# Shaping a nanobody against a Phycisphaerae lipoprotein

The starting design is a nanobody that sits against a largely helical surface of a Phycisphaerae lipoprotein. All structures and binding effects described here are computed, and none has been measured.

Target sequence, possibly a single domain: MNRIALFVLLLFVAGCSTPQHSWPGNSRDTVWSAMVAAANTPDYDSNDPRKRWILVENVVDANATISQIIINRKLRRSLKLPLQNEQKDTRDWFFKIQLLPNNPPTATFDTVYKTLVPSRTIDEAERYFHLVDLLLEKPTN

Starting nanobody: QVQLQESGGGLVQAGGSLRLSCAASGSIPSNLYMGWYRQAPGKQREFVAISAVYSTYYAGSVKGRFTISRDNAKNTVYLQMNSLEPEDTAVYYCNVTVGSRQYWGQGTQVTVSA

Backbone model:
């Protein structure tokens, strides 16, 4: 169990694919428009100051010819926890979002410079794909 | 080519309300996203709210206080801003996204005094 469990855990981590998401029932053009809109809609506001970021820069290069979006995103925070000095933190993040030639429309989310740990890339992909879902969602009754 | 006209900005006391309008004209396709962004002095432009045909999304800092709505017949998006605070003071910009193209308005000033 212990060695098999460790081996399975390592295979799971090593076998993790680039985050991707599909939108059945939507046209490619509709998904692409929502993807560009979502790329321009970052929101890192939070009631928890540990999660609150100030957006310094968000540059979106959407290239419809190759169905690719590059996002250059700069974030800053100033965090003061109890019994600690103020911590200033700055992040430069580069995302590549590719709309694949698949049907249904399917996109991948990755980092350009591999400067993020895999869990952070997954978190950002979930934030982005969730927003695309919301922009595509029809009203419920 | 899409042209945007914003209106409704002004000076208001804290706790007050304002309603912004943004009318889109020109060659308007049916699948467009209309939104509001704001820029306070010395800060970068930040997201406020976005409207698709059937759905809306809000920045956490304005959720529950601001309401985005649209009139598809007029290609116009509105931002109803209630319970305004001095921190809401900014130039508010309308954005229209169509495919890879984005269009920005000239902005309308909102000033919230204490």
């Amino acid at each position: 169990m212990n060695r098999i469990a460790l081996f399975v855990l390592l295979l799971f981590v090593a076998g993790c694919s680039t985050p991707q998401h599909s939108w059945p029932g939507n046209s490619r053009d509709t998904v692409w428009s929502a993807m560009v809109a979502a790329a321009n809609t970052p929101d890192y506001d939070s009631n928890d100051p540990r999660k609150r970021w100030i957006l310094v820069e968000n540059v979106v290069d959407a290239n419809a010819t190759i169905s690719q979006i590059i996002i250059n995103r700069k974030l800053r925070r100033s965090l003061k926890l109890p019994l600690q000095n103020e911590q200033k933190d700055t992040r430069d993040w580069f995302f590549k979002i590719q709309l694949l030639p698949n049907n249904p429309p399917t996109a991948t989310f990755d980092t350009v410079y591999k400067t993020l740990v895999p869990s952070r890339t997954i978190d950002e992909a979930e934030r982005y794909f969730h927003l695309v879902d919301l922009l595509l969602e029809k009203p419920t009754n | 080519q899409v042209q945007l006209q914003e209106s409704g900005g002004g000076l208001v006391q804290a706790g007050g309300s304002l309603r912004l309008s943004c009318a889109a004209s020109g060659s308007i396709p049916s699948n467009l996203y209309m939104g509001w962004y704001r820029q306070a002095p010395g800060k970068q432009r930040e997201f406020v709210a976005i409207s698709a045909v059937y759905s809306t999304y809000y920045a956490g800092s304005v959720k529950g206080r601001f309401t985005i709505s649209r009139d598809n017949a007029k290609n116009t998006v509105y931002l109803q801003m209630n319970s305004l605070e001095p921190e809401d003071t900014a130039v508010y910009y309308c954005n229209v996204t169509v495919g890879s193209r984005q269009y920005w308005g000239q902005g309308t000033q909102v000033t919230v005094s204490a």

Residues are numbered sequentially along each chain, without an antibody numbering scheme. Binder Y33, in CDR1, rests on target S33, A34, A37 and L135. CDR2 covers the target's L131–L135 helix and the loop after it, while CDR3 lies along target W32 to N40. The binder's framework adds hydrogen bonds to target N40, T41, D43, D45 and V56.

Each mutant is built on, and compared with, the best design so far, called the reference. All mutations are in the binder.

## 1. V53L

V53, in CDR2, has no steady contact with the target. Modelled in the complex, the V53L mutant appears to be a stronger binder, and it becomes the reference. Leucine makes no steady contact either, although binder Y57 now packs against target T41. The effect may be indirect, through the shape of the loop.

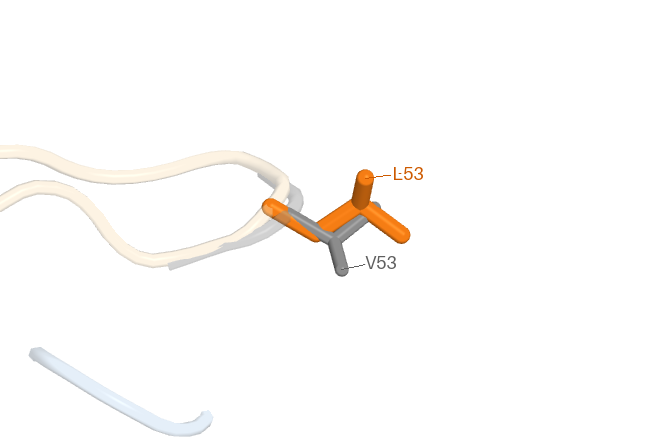
Close-up of V53L, with the old side chain gray and the new one orange; target residues, blue in these views, are too distant to be drawn here. Throughout, dashed lines are the polar contacts of just the one model drawn; some don't hold up in repeat predictions, and the text doesn't count them.

## 2. G99T, S100Y and Q102S

These CDR3 positions hydrogen-bond to the target: G99 through its backbone to S33, S100 to W32, and Q102 to N40. If tested, this mutant is expected to fall far behind the reference. No reliable pose emerges. Those bonds may be disrupted, but the loss cannot be assigned to any one mutation.

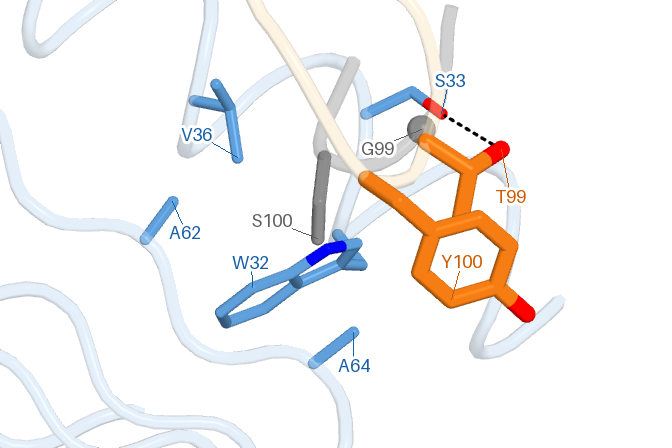
G99T and S100Y with target W32, S33, V36, A62 and A64.

## 3. G99D

Here only G99, whose backbone bonds to target S33, changes. The predicted affinity of G99D comes out below that of the reference. Aspartate merely grazes target W32 and S33, and the backbone bond is gone, though binder S100 now packs on W32. A negative charge may be unwelcome near target D29.

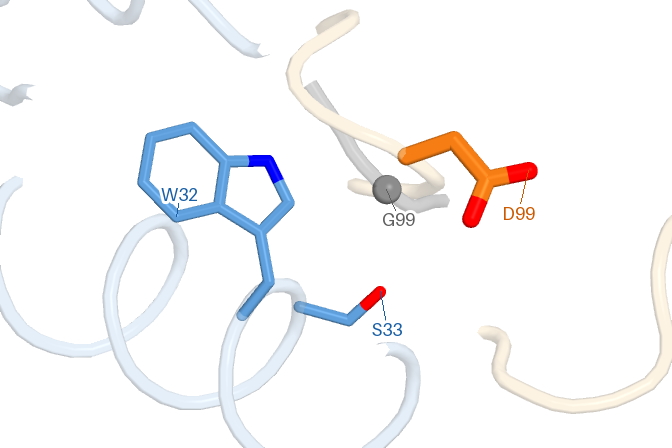
G99D with target W32 and S33.

## 4. S100N

S100, hydrogen-bonded to target W32, becomes a larger polar residue. For S100N, computed binding drops sharply. The mutant has no dependable pose. Asparagine can also form hydrogen bonds, so the result suggests that serine's small size or exact reach matters.

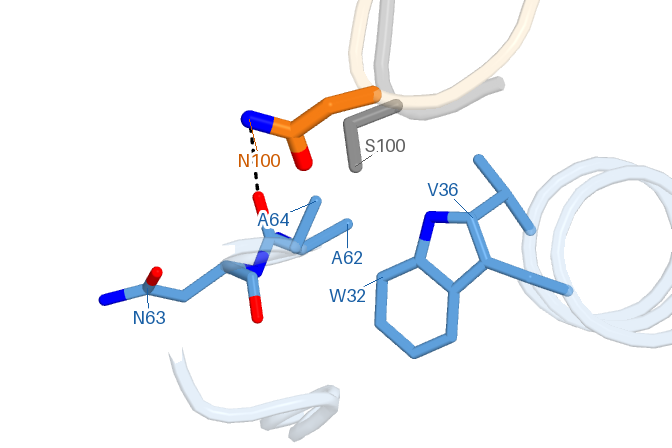
S100N with target W32, V36, A62, N63 and A64.

## 5. S100H

The same serine, partner to target W32, is now replaced by an imidazole ring. The modelled S100H mutant appears to be a weaker binder. Its placement is again uncertain. The penalty is milder than for asparagine despite the larger side chain, so size alone cannot explain this position.

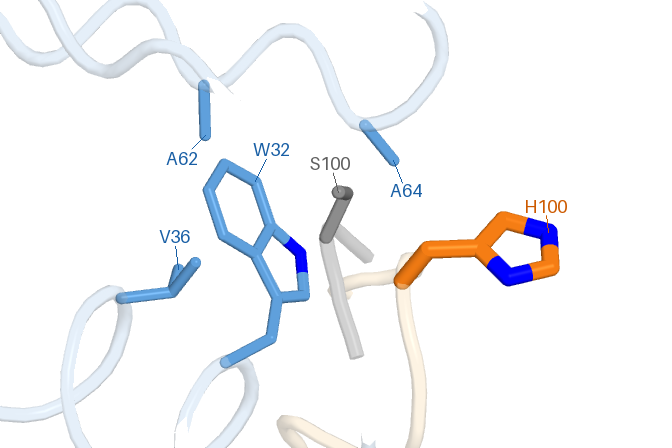
S100H with target W32, V36, A62 and A64.

## 6. I50V, Y57W and Q102L

In CDR2, I50 lightly touches target A37, T41 and L135, while Y57 packs on target T41, D43, L131 and L134 and hydrogen-bonds to D43. In CDR3, Q102 bonds to target N40. In a test, this combination is predicted to trail the reference by a wide margin. Tryptophan lacks tyrosine's hydroxyl and leucine lacks glutamine's amide, but without a trustworthy pose the cause remains open.

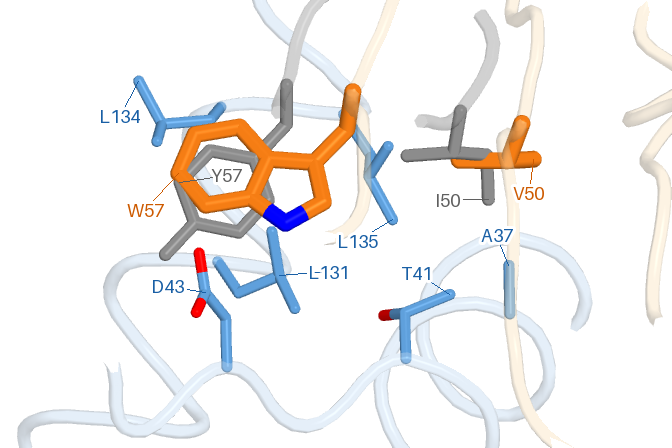
Y57W and I50V with target A37, T41, D43, L131, L134 and L135.

## 7. A52G, Y54A and Q102I

In CDR2, A52 packs on target L135, and Y54 on target K138 and P139. Q102 holds its hydrogen bond to target N40. The computed affinity of this mutant comes out ahead, and it becomes the reference.

G52 only brushes L135, but the loop now pairs with the target backbone to backbone: binder L53 with L135, and binder A54 with E137. L53 also packs on target L136, and A54 keeps the contacts with K138 and P139. Elsewhere, I102 packs on target V36 and N40, and binder Y33 bonds to the backbone of target T30. Smaller side chains plausibly let CDR2 settle closer, although the three mutations share the credit.

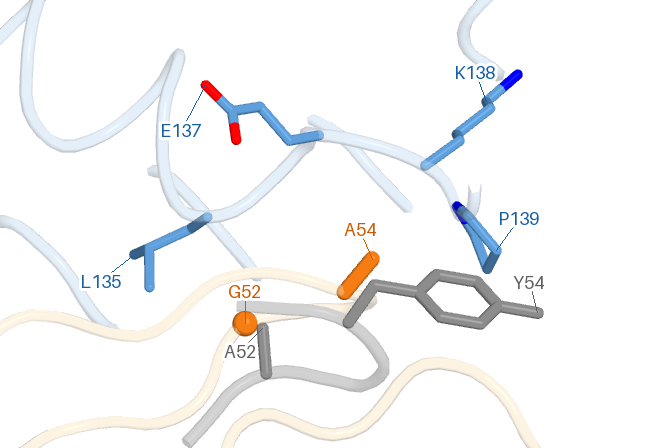
Y54A and A52G with target L135, E137, K138 and P139.

## 8. Y33F

This CDR1 mutation removes the hydroxyl of Y33, which bonds to the backbone of target T30 while the ring packs on target S33, A34, A37 and L135. With Y33F, predicted binding goes up, and the mutation is carried forward.

Phenylalanine keeps the packing and gives up the hydrogen bond. In the framework, binder Q44 picks up target L55 and regains its bond to the backbone of target V56. This largely nonpolar patch probably does not repay the cost of stripping water from a hydroxyl.

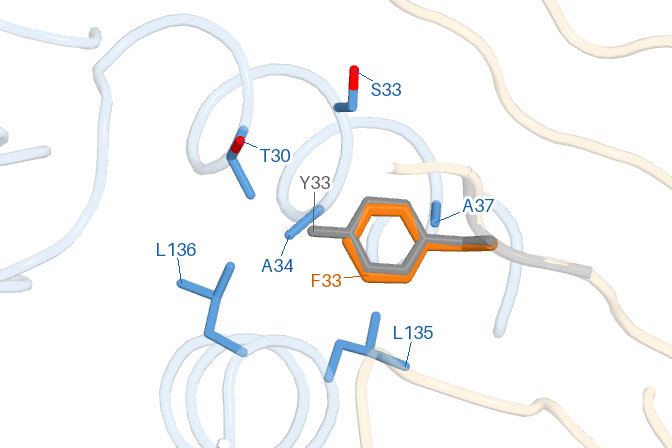
Y33F with target T30, S33, A34, A37, L135 and L136.

## 9. L32N, T56G, Y57K and Y58E

L32 in CDR1 and T56 in CDR2 make no steady target contacts. Y57 bonds to target D43 and packs on target L131 and L134, and Y58 skims D43. In the modelled complex, this mutant looks like a stronger binder, so it becomes the reference.

K57 retains only the packing on L134. N32 stays clear of the target, G56 grazes L134, and E58 grazes D43. Binder S55 trades its bond to the L134 backbone for one to target E137, and binder I50 packs on target T41. A rearranged CDR2 may be responsible, but the contacts single out no mutation.

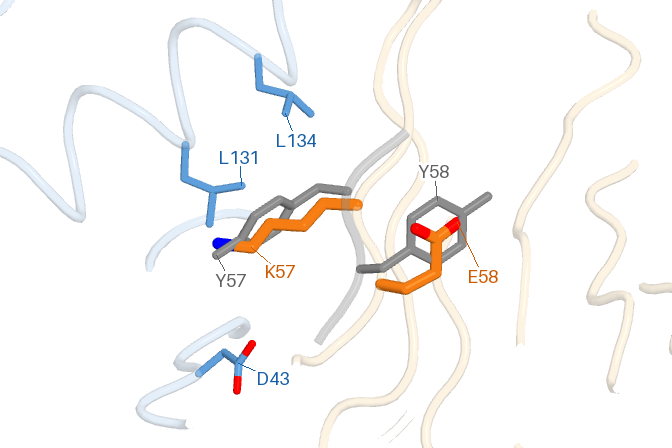
Y57K and Y58E with target D43, L131 and L134.

## 10. G52N

G52 makes only glancing contact with target L135. If tested, G52N is expected to come out behind the reference. Asparagine packs on L135 and bonds to the backbone of target L135 and E137. However, binder L53 and A54 lose their own backbone bonds to those residues, and L53 leaves target L136. The new side chain seems to displace a better arrangement than the one it creates.

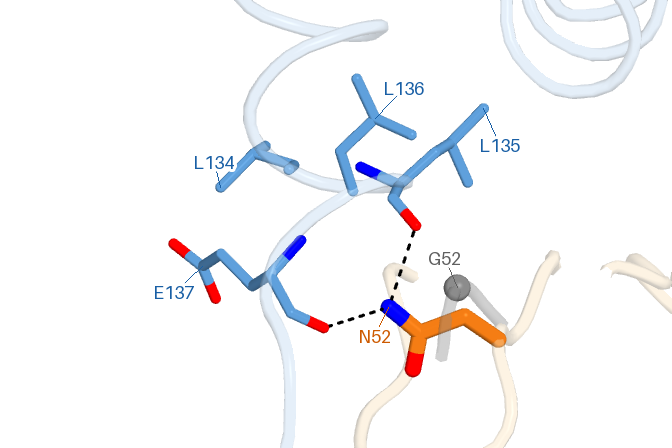
G52N with target L134, L135, L136 and E137.

## 11. G52Y, L53S and G56S

G52 and G56 lightly touch target L135 and L134, respectively, while L53 pairs with the L135 backbone and packs on target L136. Set against the reference, this mutant's predicted affinity comes out far behind.

Y52 reaches target T30, but neither new serine makes steady contact. The backbone bonds from binder positions 53 and 54 disappear, as does the bond from binder N31 to T30. Bulk at position 52 and loss of the leucine could both contribute.

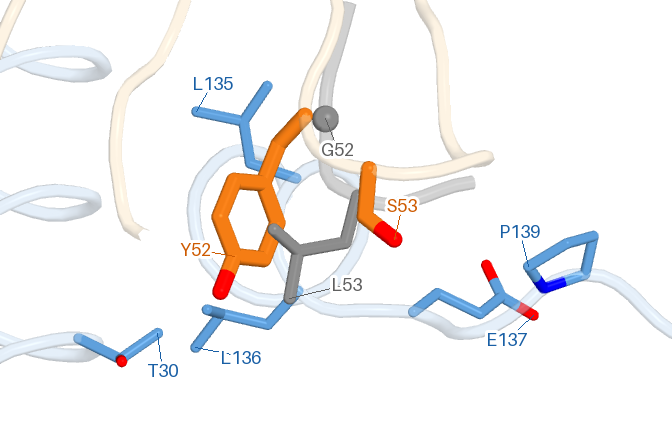
L53S and G52Y with target T30, L135, L136, E137 and P139.

## 12. F33R, V98W and G99L

F33 covers target S33, A34, A37 and L135. In CDR3, V98 brushes target S33 and the G99 backbone bonds to it. With these three mutations, computed binding falls steeply, and no convincing pose is found. Placing a charge on the nonpolar patch is a plausible cause, though the added bulk in CDR3 may also matter.

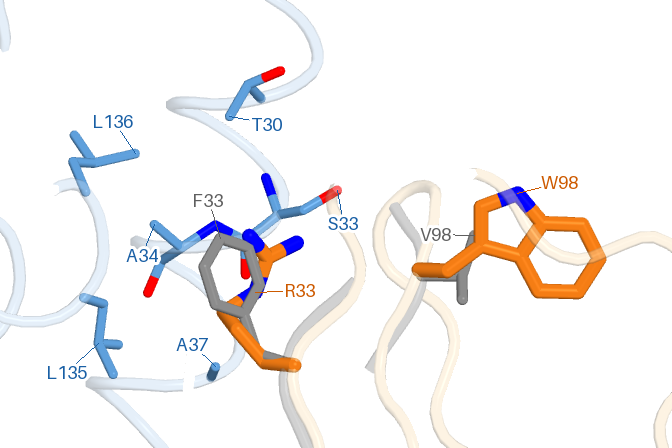
F33R and V98W, laid onto the reference pose, with target T30, S33, A34, A37, L135 and L136.

## 13. G99Y

G99, with its backbone bond to target S33, now receives an aromatic side chain. As modelled, G99Y seems no different as a binder, and the reference stays. Tyrosine preserves the bond and packs on target D29. There is evidently room here, which suggests that aspartate's difficulty in mutant 3 lay in its charge or the lost bond rather than its size.

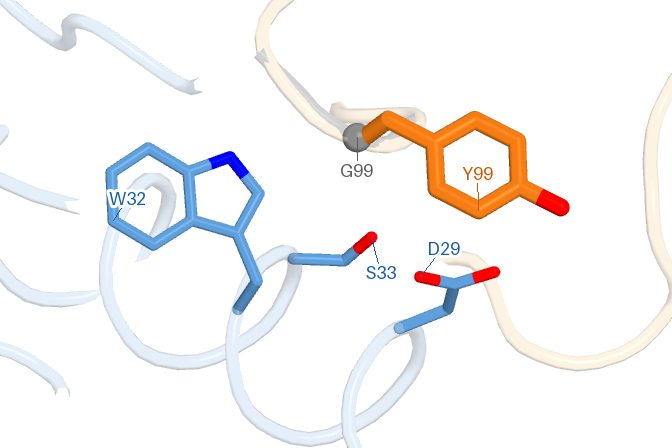
G99Y with target D29, W32 and S33.

## 14. V98I

V98 lies at the edge of the interface, just touching target S33. If tested, V98I is predicted to finish about level with the reference, so it is not carried forward. Isoleucine makes the same faint contact, and its extra carbon apparently finds nothing to pack against. Binder Q44 loses contact with target V56 at no evident cost.

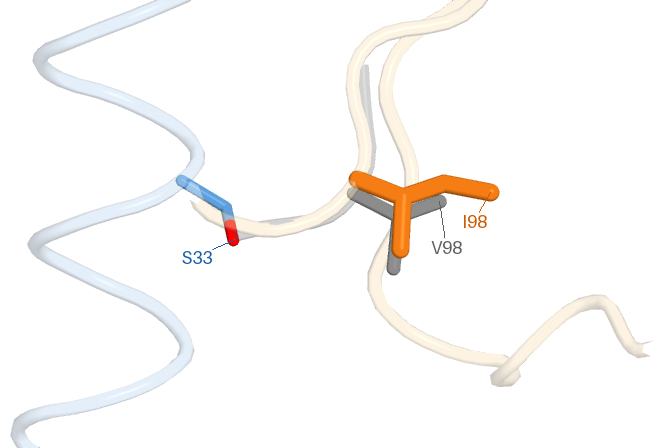
V98I with target S33.

## 15. F33L

This mutation replaces the ring that lies on target S33, A34, A37 and L135 with an aliphatic group. The computed affinity of F33L comes out roughly even, and the reference is unchanged.

Leucine covers the same residues, so nonpolar character seems to matter more than aromaticity. Binder L53 and A54 lose their backbone bonds, while CDR2 gains packing on target E137 and P139, which may compensate.

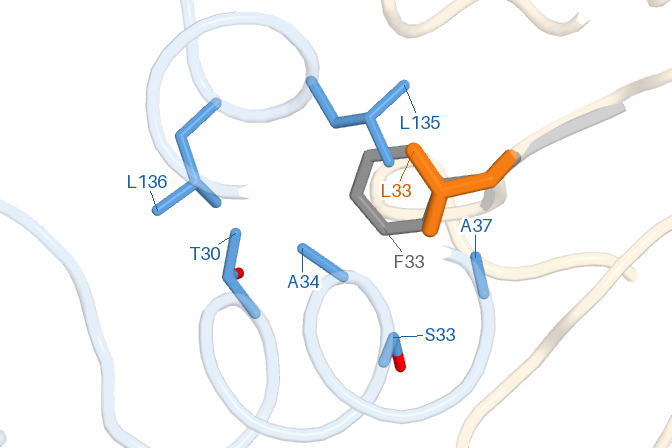
F33L with target T30, S33, A34, A37, L135 and L136.

## 16. G52P, L53Y, S100T and I102G

G52 grazes target L135, and L53 bonds to that residue's backbone and packs on target L136. In CDR3, S100 bonds to target W32 and I102 packs on target N40. For this mutant, predicted binding goes down heavily, with no reliable pose. Proline may distort CDR2 while CDR3 loses its fit, but the effects cannot be separated.

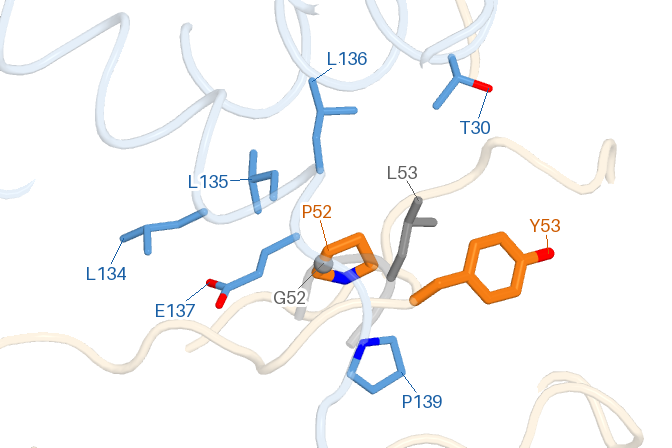
L53Y and G52P with target T30, L134, L135, L136, E137 and P139.

## 17. F33P, G52A and G56D

F33 packs on target S33, A34, A37 and L135, while G52 and G56 skim target L135 and L134. Modelled with the target, this mutant appears to be a far weaker binder, and its position cannot be established. Earlier designs accommodated A52, so the likelier causes are proline, which restricts the backbone and covers less surface, or the new charge at position 56.

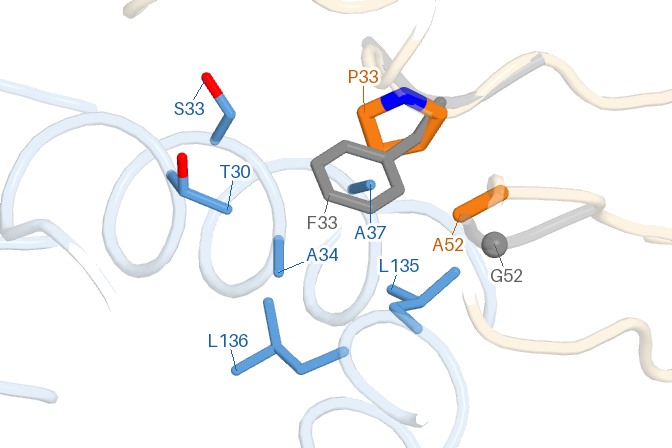
F33P and G52A with target T30, S33, A34, A37, L135 and L136.

## The final design and what the target wants

Mutant 9 is the best design overall. It carries L32N, Y33F, A52G, V53L, Y54A, T56G, Y57K, Y58E and Q102I. It is predicted to bind far better than the starting design, and its interface is modelled with confidence.

Final sequence: QVQLQESGGGLVQAGGSLRLSCAASGSIPSNNFMGWYRQAPGKQREFVAISGLASGKEAGSVKGRFTISRDNAKNTVYLQMNSLEPEDTAVYYCNVTVGSRIYWGQGTQVTVSA

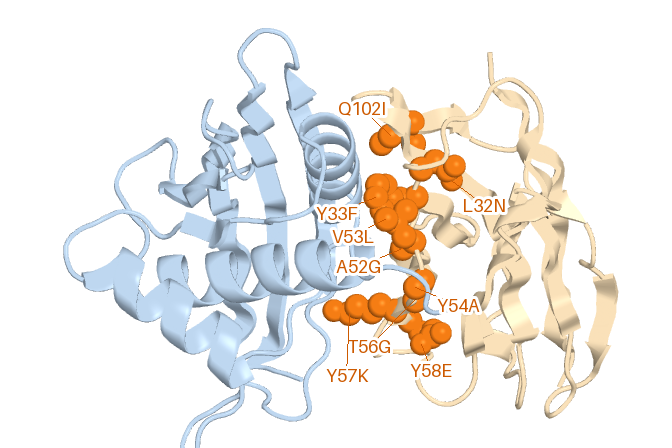
The whole final complex, with the target pale blue, the binder pale orange and the side chains that differ from the start as orange spheres.

The predictions favor a nonpolar residue, phenylalanine or leucine, at binder position 33, covering target A34, A37 and L135 with support from binder I50 and T97. In CDR2 they favor G52, L53 and A54, a combination that lets the backbone pair with target L135 and E137, alongside binder S55 and K57 on target L134.

In CDR3, they favor serine at position 100 for its bond to target W32, and a backbone at position 99 that still reaches target S33, whether glycine or tyrosine. Isoleucine at 102 fits against target N40, though it was never tried alone. Framework Y37, F47 and G60, never mutated, hold the target's N40–D43 stretch.

The predictions argue against asparagine at 52, aspartate at 99, and asparagine or histidine at 100. Arginine or proline at 33 and tyrosine or proline at 52 are also suspect, though they were tried only in combinations. On this surface, an added hydrogen bond is a poor bargain if it puts a polar group on the nonpolar patch or displaces the backbone pairing.